The binder covers a patch formed mainly by two helices of the target, an Fe2OG dioxygenase domain-containing protein from Bacteroidota. One helix offers small, nonpolar alanines, the other presents charged side chains, and an aspartate and a tyrosine lie beside them. All structures and binding effects here are computed, and none of these binders has been made or tested.

Target sequence: MRPHYLTDSILEIPAFLSPAECTELMARSEQLGFAEAGVALPGGAQLIKGIRNNYRLEYTDAALAAAFWPRLQPLLPTEPDGAAPVGLYEQFRFYRYDVGERFNKHKDGSVQAGEATSRWTFLLYLNDDFRGGATEFEDLTVTPQRGAALCFRHELRHKGCPVLEGRKYVLRSDILYQNPAR

Starting binder, a 72-residue minibinder: QESLDSRSDRALLAFILREMRQQPKLDQRAIVRIVRKAPKAGFSPVRIFLRLNRIRRRMRRRRRRRRRRRRQ

The two are predicted to dock like this:
Amino acid sequence: MRPHYLTDSILEIPAFLSPAECTELMARSEQLGFAEAGVALPGGAQLIKGIRNNYRLEYTDAALAAAFWPRLQPLLPTEPDGAAPVGLYEQFRFYRYDVGERFNKHKDGSVQAGEATSRWTFLLYLNDDFRGGATEFEDLTVTPQRGAALCFRHELRHKGCPVLEGRKYVLRSDILYQNPAR
Amino acid sequence: QESLDSRSDRALLAFILREMRQQPKLDQRAIVRIVRKAPKAGFSPVRIFLRLNRIRRRMRRRRRRRRRRRRQ
């Protein structure tokens, strides 16, 4: 499927993964095991259900980042300052949402990896056999489609809307850009 | 991109087995190297990654030979 720019800051890539690949990644996440997601505070992570109440699995894998990159790289823009996309951050997160679970409006943080800094979020919808659970931005809402990737700039405020029926799975990382030249 | 069929699966497994024979062991670095060769060989890197990780998990379980442990 070809990429679709929903806005200059939001890119959707239908069928980035096959159904079989989605199923295997979901099964792997359940084998590894999710934990109730906390919010980082000075005393450590704490559960604050006013911000989020989904489940999270931290998953660092350089081979997975390398597996996604050849498909993703040609679809990504060069930034206005000339910076090119250089890779996916190897630290992924799986998220799982049961009925009533959501992730309230927020902005994603940036990460640094060597001489690169992330600028875009990379999100994969691993299933779509649920109701609710849309990804909502200020001016538009994205309906999850199994195997679709959603890439968006970190500074965009967004939320994971509540799941109304079923269970939602997503896999997330960050798209690294070269730091500006001197 | 490729489509899935039974011939594709046999070819994918043959590629994996050939590449694994060229590695001293199937560690993270070996998986990265094999995954990076997949596009040039006409295979999905994600499919290669997933199959290699299943194989590695099976190999590690066999080698540990640990007494069965329920959750800790």
């Amino acid at each position: 499927m070809r990429p679709h720019y929903l806005t200059d800051s939001i890119l959707e890539i239908p069928a980035f993964l096959s159904p079989a690949e989605c199923t295997e990644l979901m099964a792997r996440s359940e084998q590894l095991g999710f934990a109730e997601a906390g919010v980082a505070l000075p005393g450590g992570a704490q559960l604050i259900k006013g911000i989020r109440n989904n489940y999270r699995l931290e998953y660092t894998d350089a081979a997975l980042a390398a597996a996604f990159w050849p498909r993703l790289q040609p679809l990504l823009p060069t930034e206005p300052d000339g910076a090119a996309p250089v890779g996916l951050y190897e630290q992924f997160r799986f998220y799982r949402y049961d009925v009533g679970e959501r992730f309230n409006k927020h902005k994603d943080g940036s990460v640094q990896a060597g001489e690169a800094t992330s600028r875009w979020t990379f999100l994969l919808y691993l299933n779509d056999d649920f109701r609710g659970g849309a990804t909502e931005f200020e001016d538009l809402t994205v309906t999850p489609q199994r195997g679709a990737a959603l890439c968006f700039r970190h500074e965009l405020r967004h939320k994971g809307c509540p799941v109304l029926e079923g269970r939602k799975y997503v896999l997330r990382s960050d798209i690294l850009y070269q730091n500006p030249a001197r | 991109q490729e489509s899935l069929d039974s011939r594709s699966d046999r070819a994918l497994l043959a590629f994996i087995l050939r590449e694994m024979r060229q590695q001293p062991k199937l560690d993270q670095r070996a998986i990265v190297r094999i995954v990076r060769k997949a596009p040039k060989a006409g295979f999905s890197p994600v499919r290669i990654f997933l199959r290699l990780n299943r194989i590695r998990r099976r190999m590690r379980r066999r080698r540990r030979r640990r007494r069965r442990r329920r959750r800790q």

The binder's second helix lies along target Ala62, Ala63, Ala66 and Ala67. Its third helix spans from that surface to target Glu21, Glu24 and Arg28. Each step changes the working design, the best so far, and is compared with it.

Step 1 is Val32Lys/Pro45Lys/Phe49Val. Binder Val32 rests on target Ala62 and Ala63, Pro45 on Ala67, and Phe49 on Asp61, Ala63 and Leu64. The modelled interface deteriorates sharply, and the starting binder remains the working design. No reliable binding arrangement emerges. Putting charges on a nonpolar surface while removing a large ring is probably costly, though the changes cannot be judged separately.

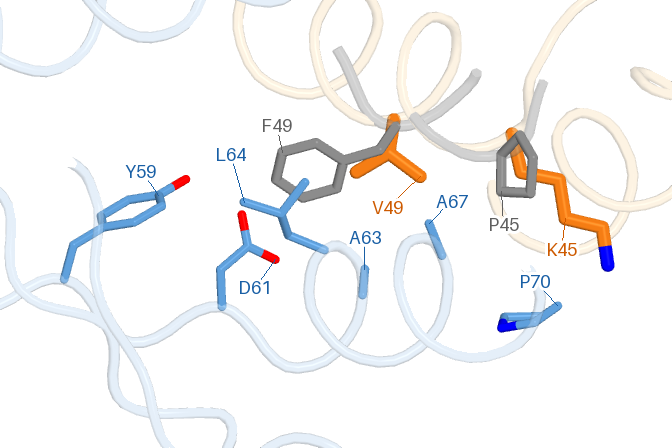
Phe49Val and Pro45Lys, with old side chains in gray, new ones in orange, and target residues including Asp61, Ala63, Leu64 and Ala67 in blue. Each close-up shows one of several predicted models, with close polar atoms joined by dashes; the discussion ignores those that don't recur across predictions.

Step 2, Gln1Met, changes the binder's first residue, which has no lasting contact with the target. The variant ranks about the same and is not kept. Methionine makes no steady contact either, which likely explains the indifference.

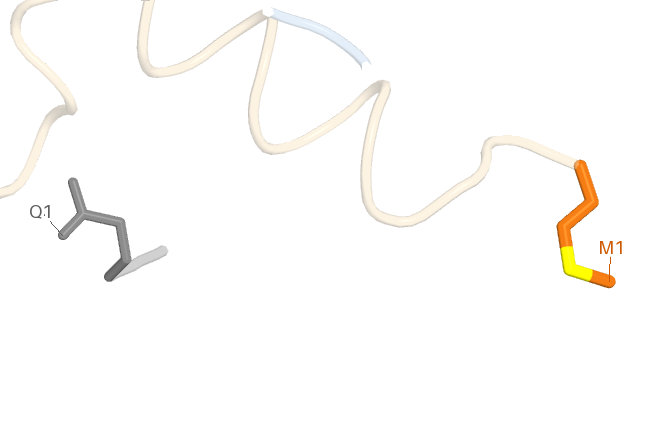
Gln1Met, with the old binder laid onto the new pose and no target residue near enough to draw.

Step 3 is Ile31Met, where the isoleucine on the binder's second helix leans against target Ala63. The variant outperforms in silico and becomes the working design. Methionine touches the same alanine, so the contacts alone do not explain the gain. Its flexible, unbranched chain may settle more comfortably over the small methyl group.

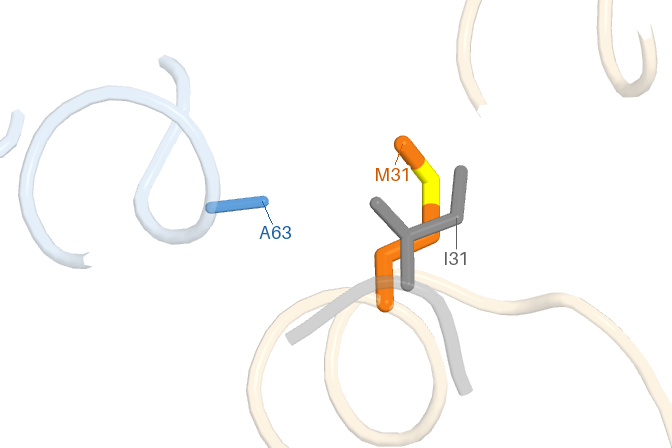
Ile31Met beside target Ala63.

Step 4, Val46Leu, concerns a third-helix valine nestled against target Glu21, Ala67 and Phe68. The modelled interaction is essentially unchanged, so valine stays. Leucine meets the same residues, suggesting that the site has room for an extra carbon but gains little from it.

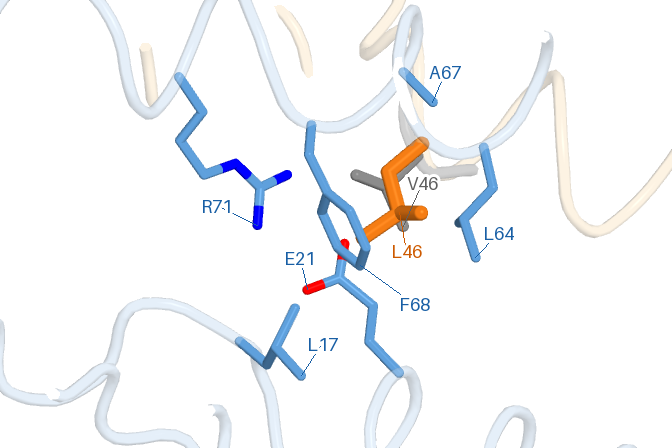
Val46Leu among target Leu17, Glu21, Leu64, Ala67, Phe68 and Arg71.

Step 5 is Met31Val/Leu50Ile/Arg54His. Binder Met31 covers target Ala63, Leu50 lies against Glu21 and Glu24, and Arg54 forms a salt bridge with Glu24. This variant is far less likely to bind, by the model, and is dropped. Its position on the target becomes uncertain. Histidine is shorter than arginine and mostly neutral, so it may lose the salt bridge, but the reshaped nonpolar side chains could also be responsible.

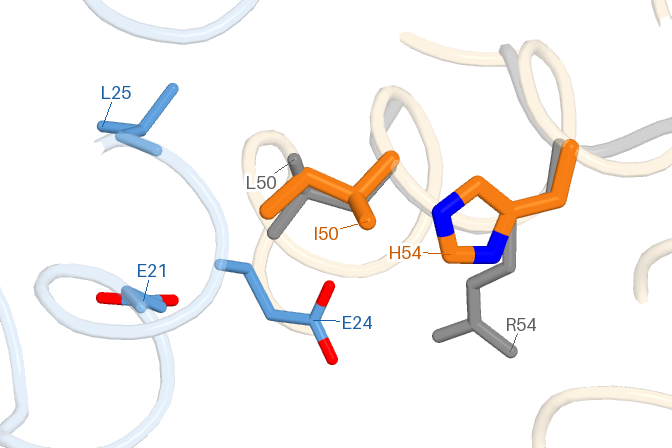
Leu50Ile and Arg54His facing target Glu21, Glu24 and Leu25.

Step 6, Arg47Gln, replaces a third-helix arginine that only grazes target Glu21. The modelled interface improves, and the change joins Met31 in the working design. Gln47 donates a hydrogen bond to Glu21. Arginine has the complementary charge, yet the shorter, neutral amide appears better placed to reach this carboxylate.

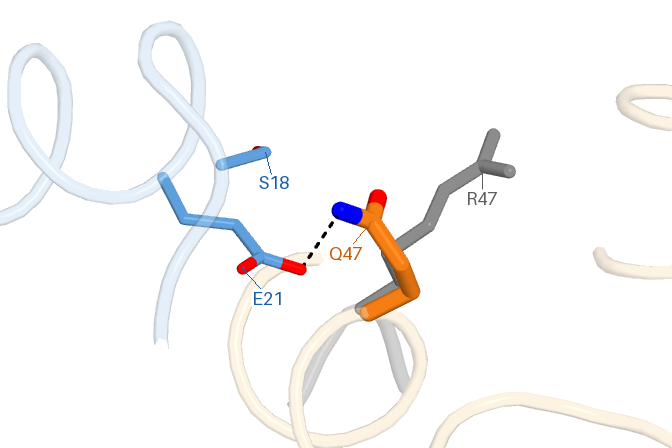
Arg47Gln near target Ser18 and Glu21.

Step 7 is Ser3Asp, at a serine in the binder's first helix that sits clear of the target. The ranking holds roughly level, and serine is retained. Aspartate finds no regular partner either, so its charge probably lies too far away to matter.

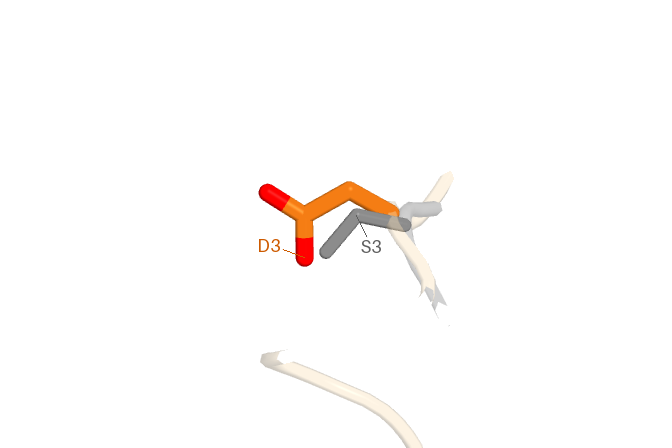
Ser3Asp, with no target residue close enough to be shown.

Step 8 combines Gln47Met/Leu50Asn/Asn53Gln on the third helix. Binder Gln47 hydrogen-bonds to target Glu21, Leu50 rests on Glu21 and Glu24, and Asn53 brushes Arg28 and Tyr59. The variant ranks far worse and is discarded. The model cannot place it with confidence. Methionine cannot replace the amide's hydrogen bond, and asparagine offers less nonpolar surface than leucine for the glutamates' carbon stems; either loss could contribute.

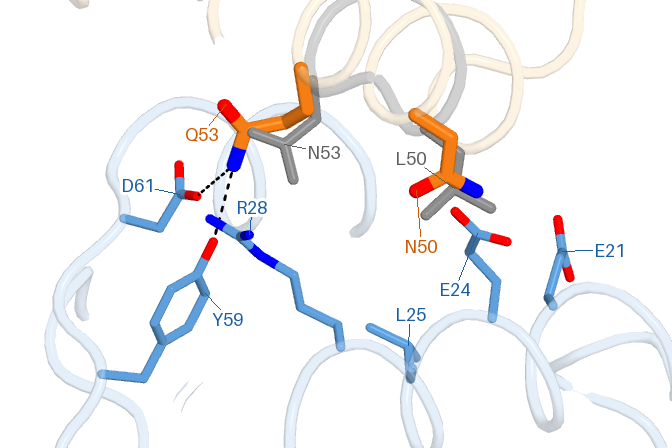
Leu50Asn and Asn53Gln with target Glu21, Glu24, Leu25, Arg28, Tyr59 and Asp61.

Step 9 is Val35Ile/Pro45Gln/Phe49Arg. Binder Val35 touches target Ala66 and Ala67, Pro45 touches Ala67, and Phe49 now spreads over Asp61, Ala63, Leu64 and Ala67. The modelled interaction gets much weaker, so the working design stands. No dependable pose remains. All the changes converge on target Ala67, and their added bulk and polarity may suit that nonpolar spot poorly.

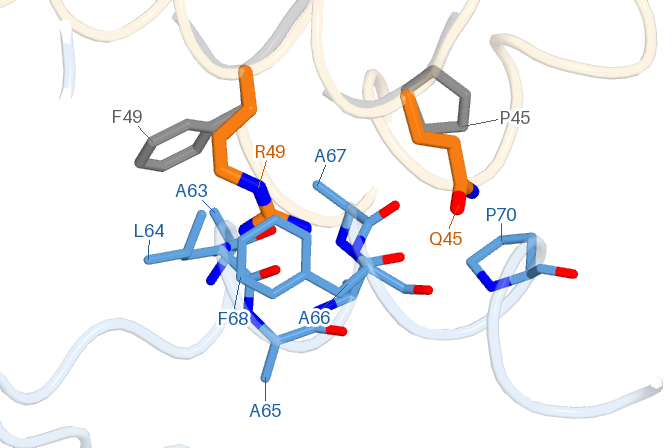
Phe49Arg and Pro45Gln near target Ala63, Leu64, Ala66 and Ala67, with the variant laid onto the earlier design's pose.

Step 10, Gln28His, changes the second-helix glutamine that hydrogen-bonds to target Asp61. The variant underperforms in silico, and glutamine stays. Binder His28 makes no persistent contact with the target. Histidine can donate hydrogen bonds, but its stiffer side chain apparently fails to put a donor where the aspartate can use it.

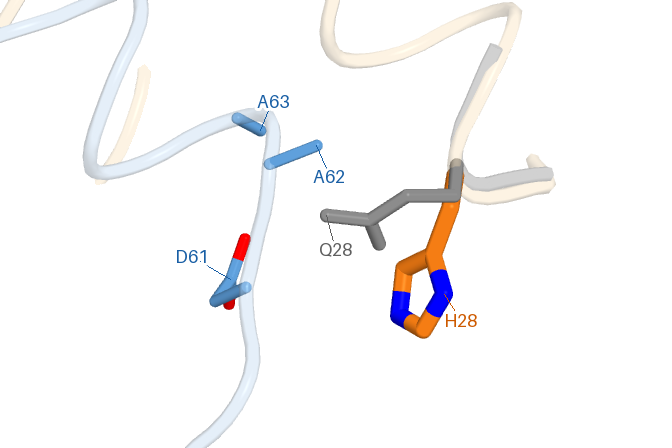
Gln28His beside target Asp61, Ala62 and Ala63.

Step 11 is Val32Thr/Ser44Gly/Phe49Val. Binder Val32 sits on target Ala62 and Ala63, Ser44 in the loop before the third helix skims Glu21 and Arg71, and Phe49 covers Asp61, Ala63, Leu64 and Ala67. The modelled interface deteriorates greatly, and the set is rejected. Thr32 only brushes the alanines, Gly44 has no steady contact, and Val49 keeps the nonpolar partners but misses Asp61. Binder Asn53 gains a hydrogen bond to target Asp61, while Val35 loses Ala66 and Gln47 loses its bond to Glu21. The binder seems to sit more loosely, with no single change clearly to blame.

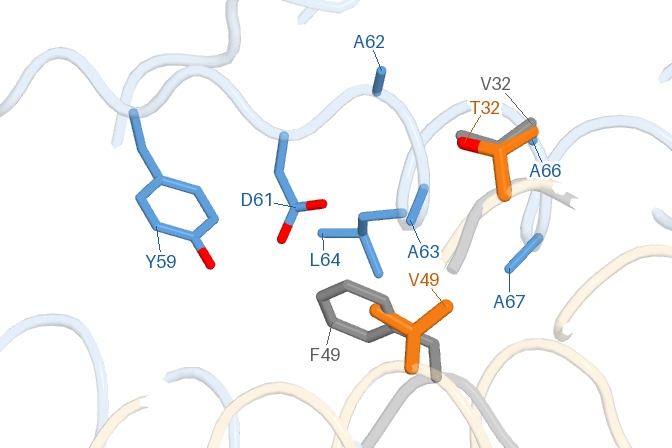
Phe49Val and Val32Thr against target Asp61, Ala62, Ala63, Leu64, Ala66 and Ala67.

Step 12 is Met31Gln/Phe49Gln/Arg57Ser. Binder Met31 and Phe49 both lie on target Ala63, while Arg57 presses against target Arg28, positive beside positive. The variant underperforms by a wide margin in silico and is set aside. Its docking is unresolved. Any relief from removing the like charge is probably outweighed by placing polar amides over nonpolar surface.

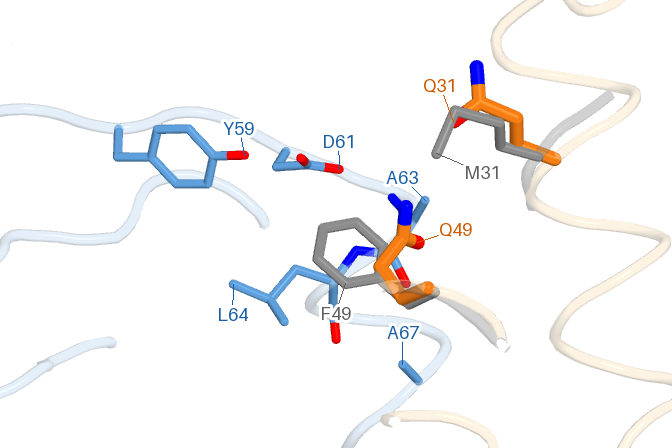
Phe49Gln and Met31Gln near target Asp61, Ala63, Leu64 and Ala67, with the variant superposed on the earlier design's pose.

Step 13 is Gln28Arg/Phe49Leu/Arg57Tyr. It alters the binder's hydrogen-bond donor to target Asp61, the ring over Ala63 and Leu64, and the arginine next to target Arg28. By the model, binding becomes much less likely, and nothing is carried forward. No well-defined complex is predicted. Leucine preserves nonpolar character without the flat ring, and arginine may be too long for the glutamine's place, but neither effect is isolated.

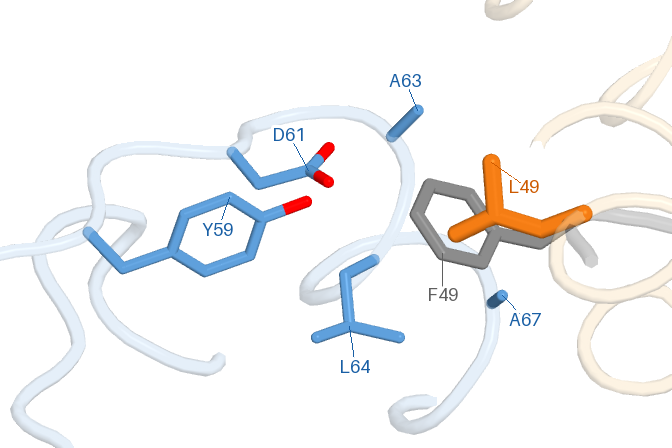
Phe49Leu with target Tyr59, Asp61, Ala63, Leu64 and Ala67.

Step 14, Gln28Tyr/Met31Asp/Pro39Ile, falls entirely on the second helix. Binder Gln28 bonds to target Asp61, Met31 meets Ala63, and Pro39 meets Pro70. The result ranks far worse, leaving the working design as it is. The binder has no trustworthy placement. Plausible causes include losing the glutamine's hydrogen bond and setting a negative charge on an alanine close to target Asp61.

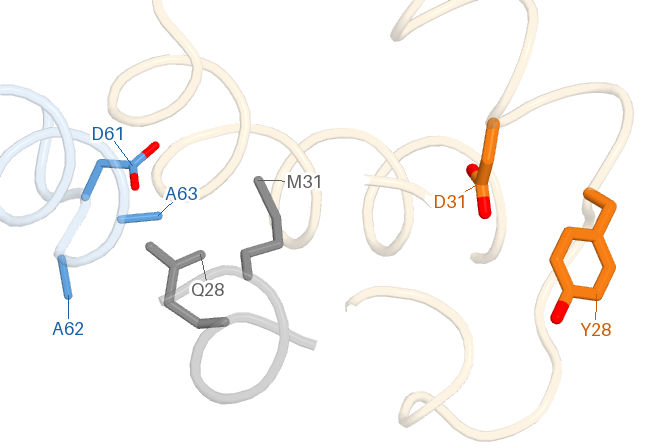
Gln28Tyr and Met31Asp by target Asp61, Ala62 and Ala63, with the variant overlaid on the earlier design's pose.

Step 15 makes the single change Phe49Ile, at the ring lying across target Asp61, Ala63, Leu64 and Ala67. The modelled interaction gets far weaker, and phenylalanine stays. This change alone is enough to leave the pose uncertain. Since isoleucine is also hydrophobic, the position likely needs the reach and broad face of an aromatic ring. That fits the earlier losses with valine, leucine, glutamine and arginine here, although those came with other changes.

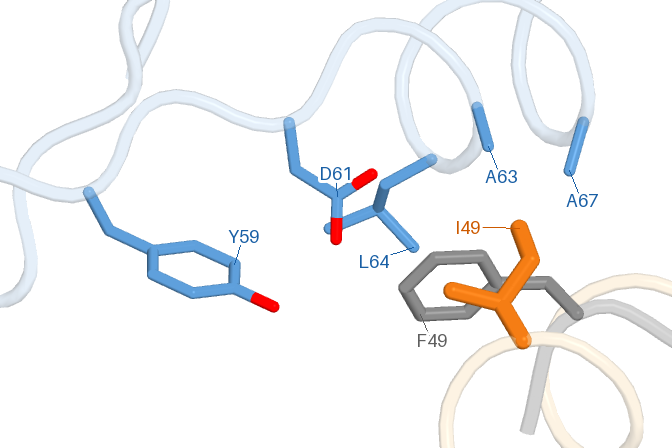
Phe49Ile over target Tyr59, Asp61, Ala63, Leu64 and Ala67.

Step 16, Val46Ala, shortens the side chain that touches target Glu21, Ala67 and Phe68. The modelled interface deteriorates severely, so valine is kept. The model no longer settles on a binding mode. Given that leucine is tolerated, the site seems to need at least valine's bulk, with alanine leaving a gap between the target's helices.

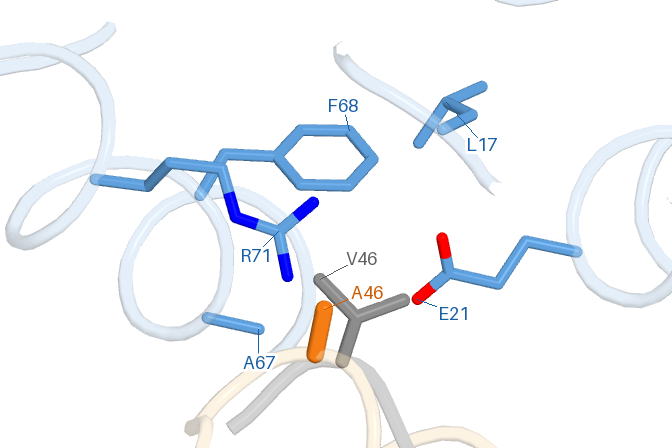
Val46Ala among target Leu17, Glu21, Ala67, Phe68 and Arg71.

Step 17 is Ser44Ala, at the loop serine in light contact with target Glu21 and Arg71. The variant ranks worse and is not adopted. Ala44 has no steady contact, binder Gln47 loses its hydrogen bond to target Glu21, and Phe49 slips off Ala67. Serine often caps the start of a helix, so its hydroxyl may help position the third helix. The Gln47 bond also disappears in the variant carrying glycine here.

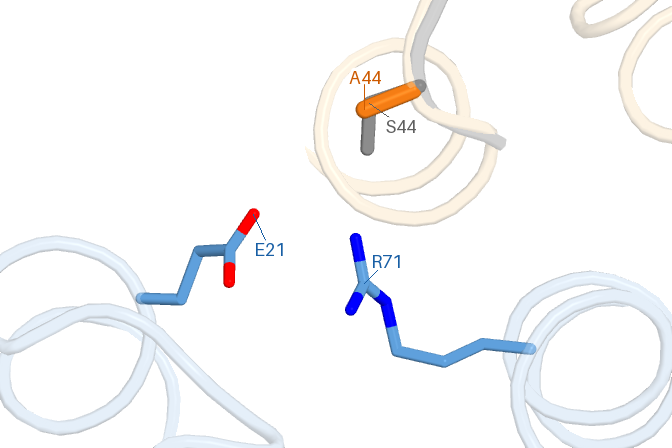
Ser44Ala near target Glu21 and Arg71.

Step 18 is Gln1Met/Phe49Tyr/Arg57Asp. Binder Gln1 is away from the interface, Phe49 covers target Asp61, Ala63, Leu64 and Ala67, and Arg57 crowds the like-charged target Arg28. The modelled interaction gets stronger, and all three changes enter the working design. Tyr49 keeps the ring's contacts and adds hydrogen bonds to target Tyr59 and Asp61. Asp57 forms a salt bridge with target Arg28, and binder Gln28 gains hydrogen bonds to the backbone of Ala62 and Ala63. Met1 remains uninvolved and made no difference alone, so the gain probably comes from Tyr49, Asp57 or both.

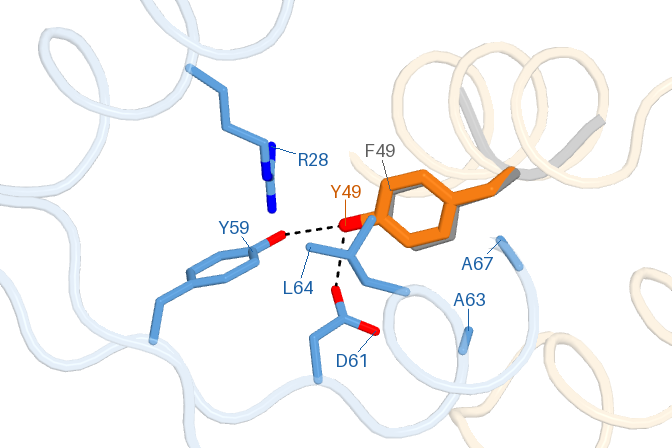
Phe49Tyr with target Arg28, Tyr59, Asp61, Ala63, Leu64 and Ala67.

This design is the best overall. It carries Gln1Met/Ile31Met/Arg47Gln/Phe49Tyr/Arg57Asp, ranks far better than the start, and has a confidently predicted interface.

Final binder: MESLDSRSDRALLAFILREMRQQPKLDQRAMVRIVRKAPKAGFSPVQIYLRLNRIRDRMRRRRRRRRRRRRQ

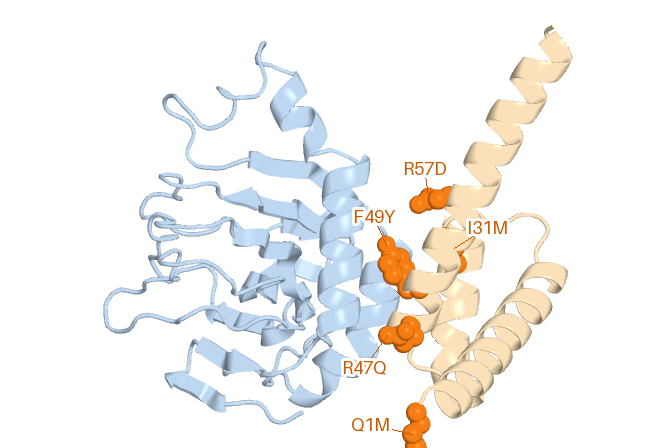
The whole final complex, with the target in pale blue, the binder in pale orange, and side chains that differ from the start as orange spheres.

For this target, the predictions favor a nonpolar center with well-placed polar groups around it. Binder position 49 calls for an aromatic ring over target Ala63, Leu64 and Ala67, and tyrosine also reaches Tyr59 and Asp61. Position 46 needs valine or leucine against target Ala67 and Phe68. Methionine is preferred to isoleucine at 31. Binder Val32, Val35 and Pro45 complete the cover over the alanines, and Leu50 lies on the glutamates, although these were only changed in combinations.

At the rim, the model favors binder Gln28 for target Asp61, Gln47 for Glu21, and Ser44 just ahead of the third helix. The best design also pairs opposite charges, binder Arg54 with target Glu24 and Asp57 with target Arg28; binder Arg56 remains an untested like charge near that arginine. The predictions argue against removing the ring at 49, shrinking 46, or replacing binder Gln28 with histidine or Ser44 with alanine. With less certainty, they also discourage polar or charged side chains over the target's alanines.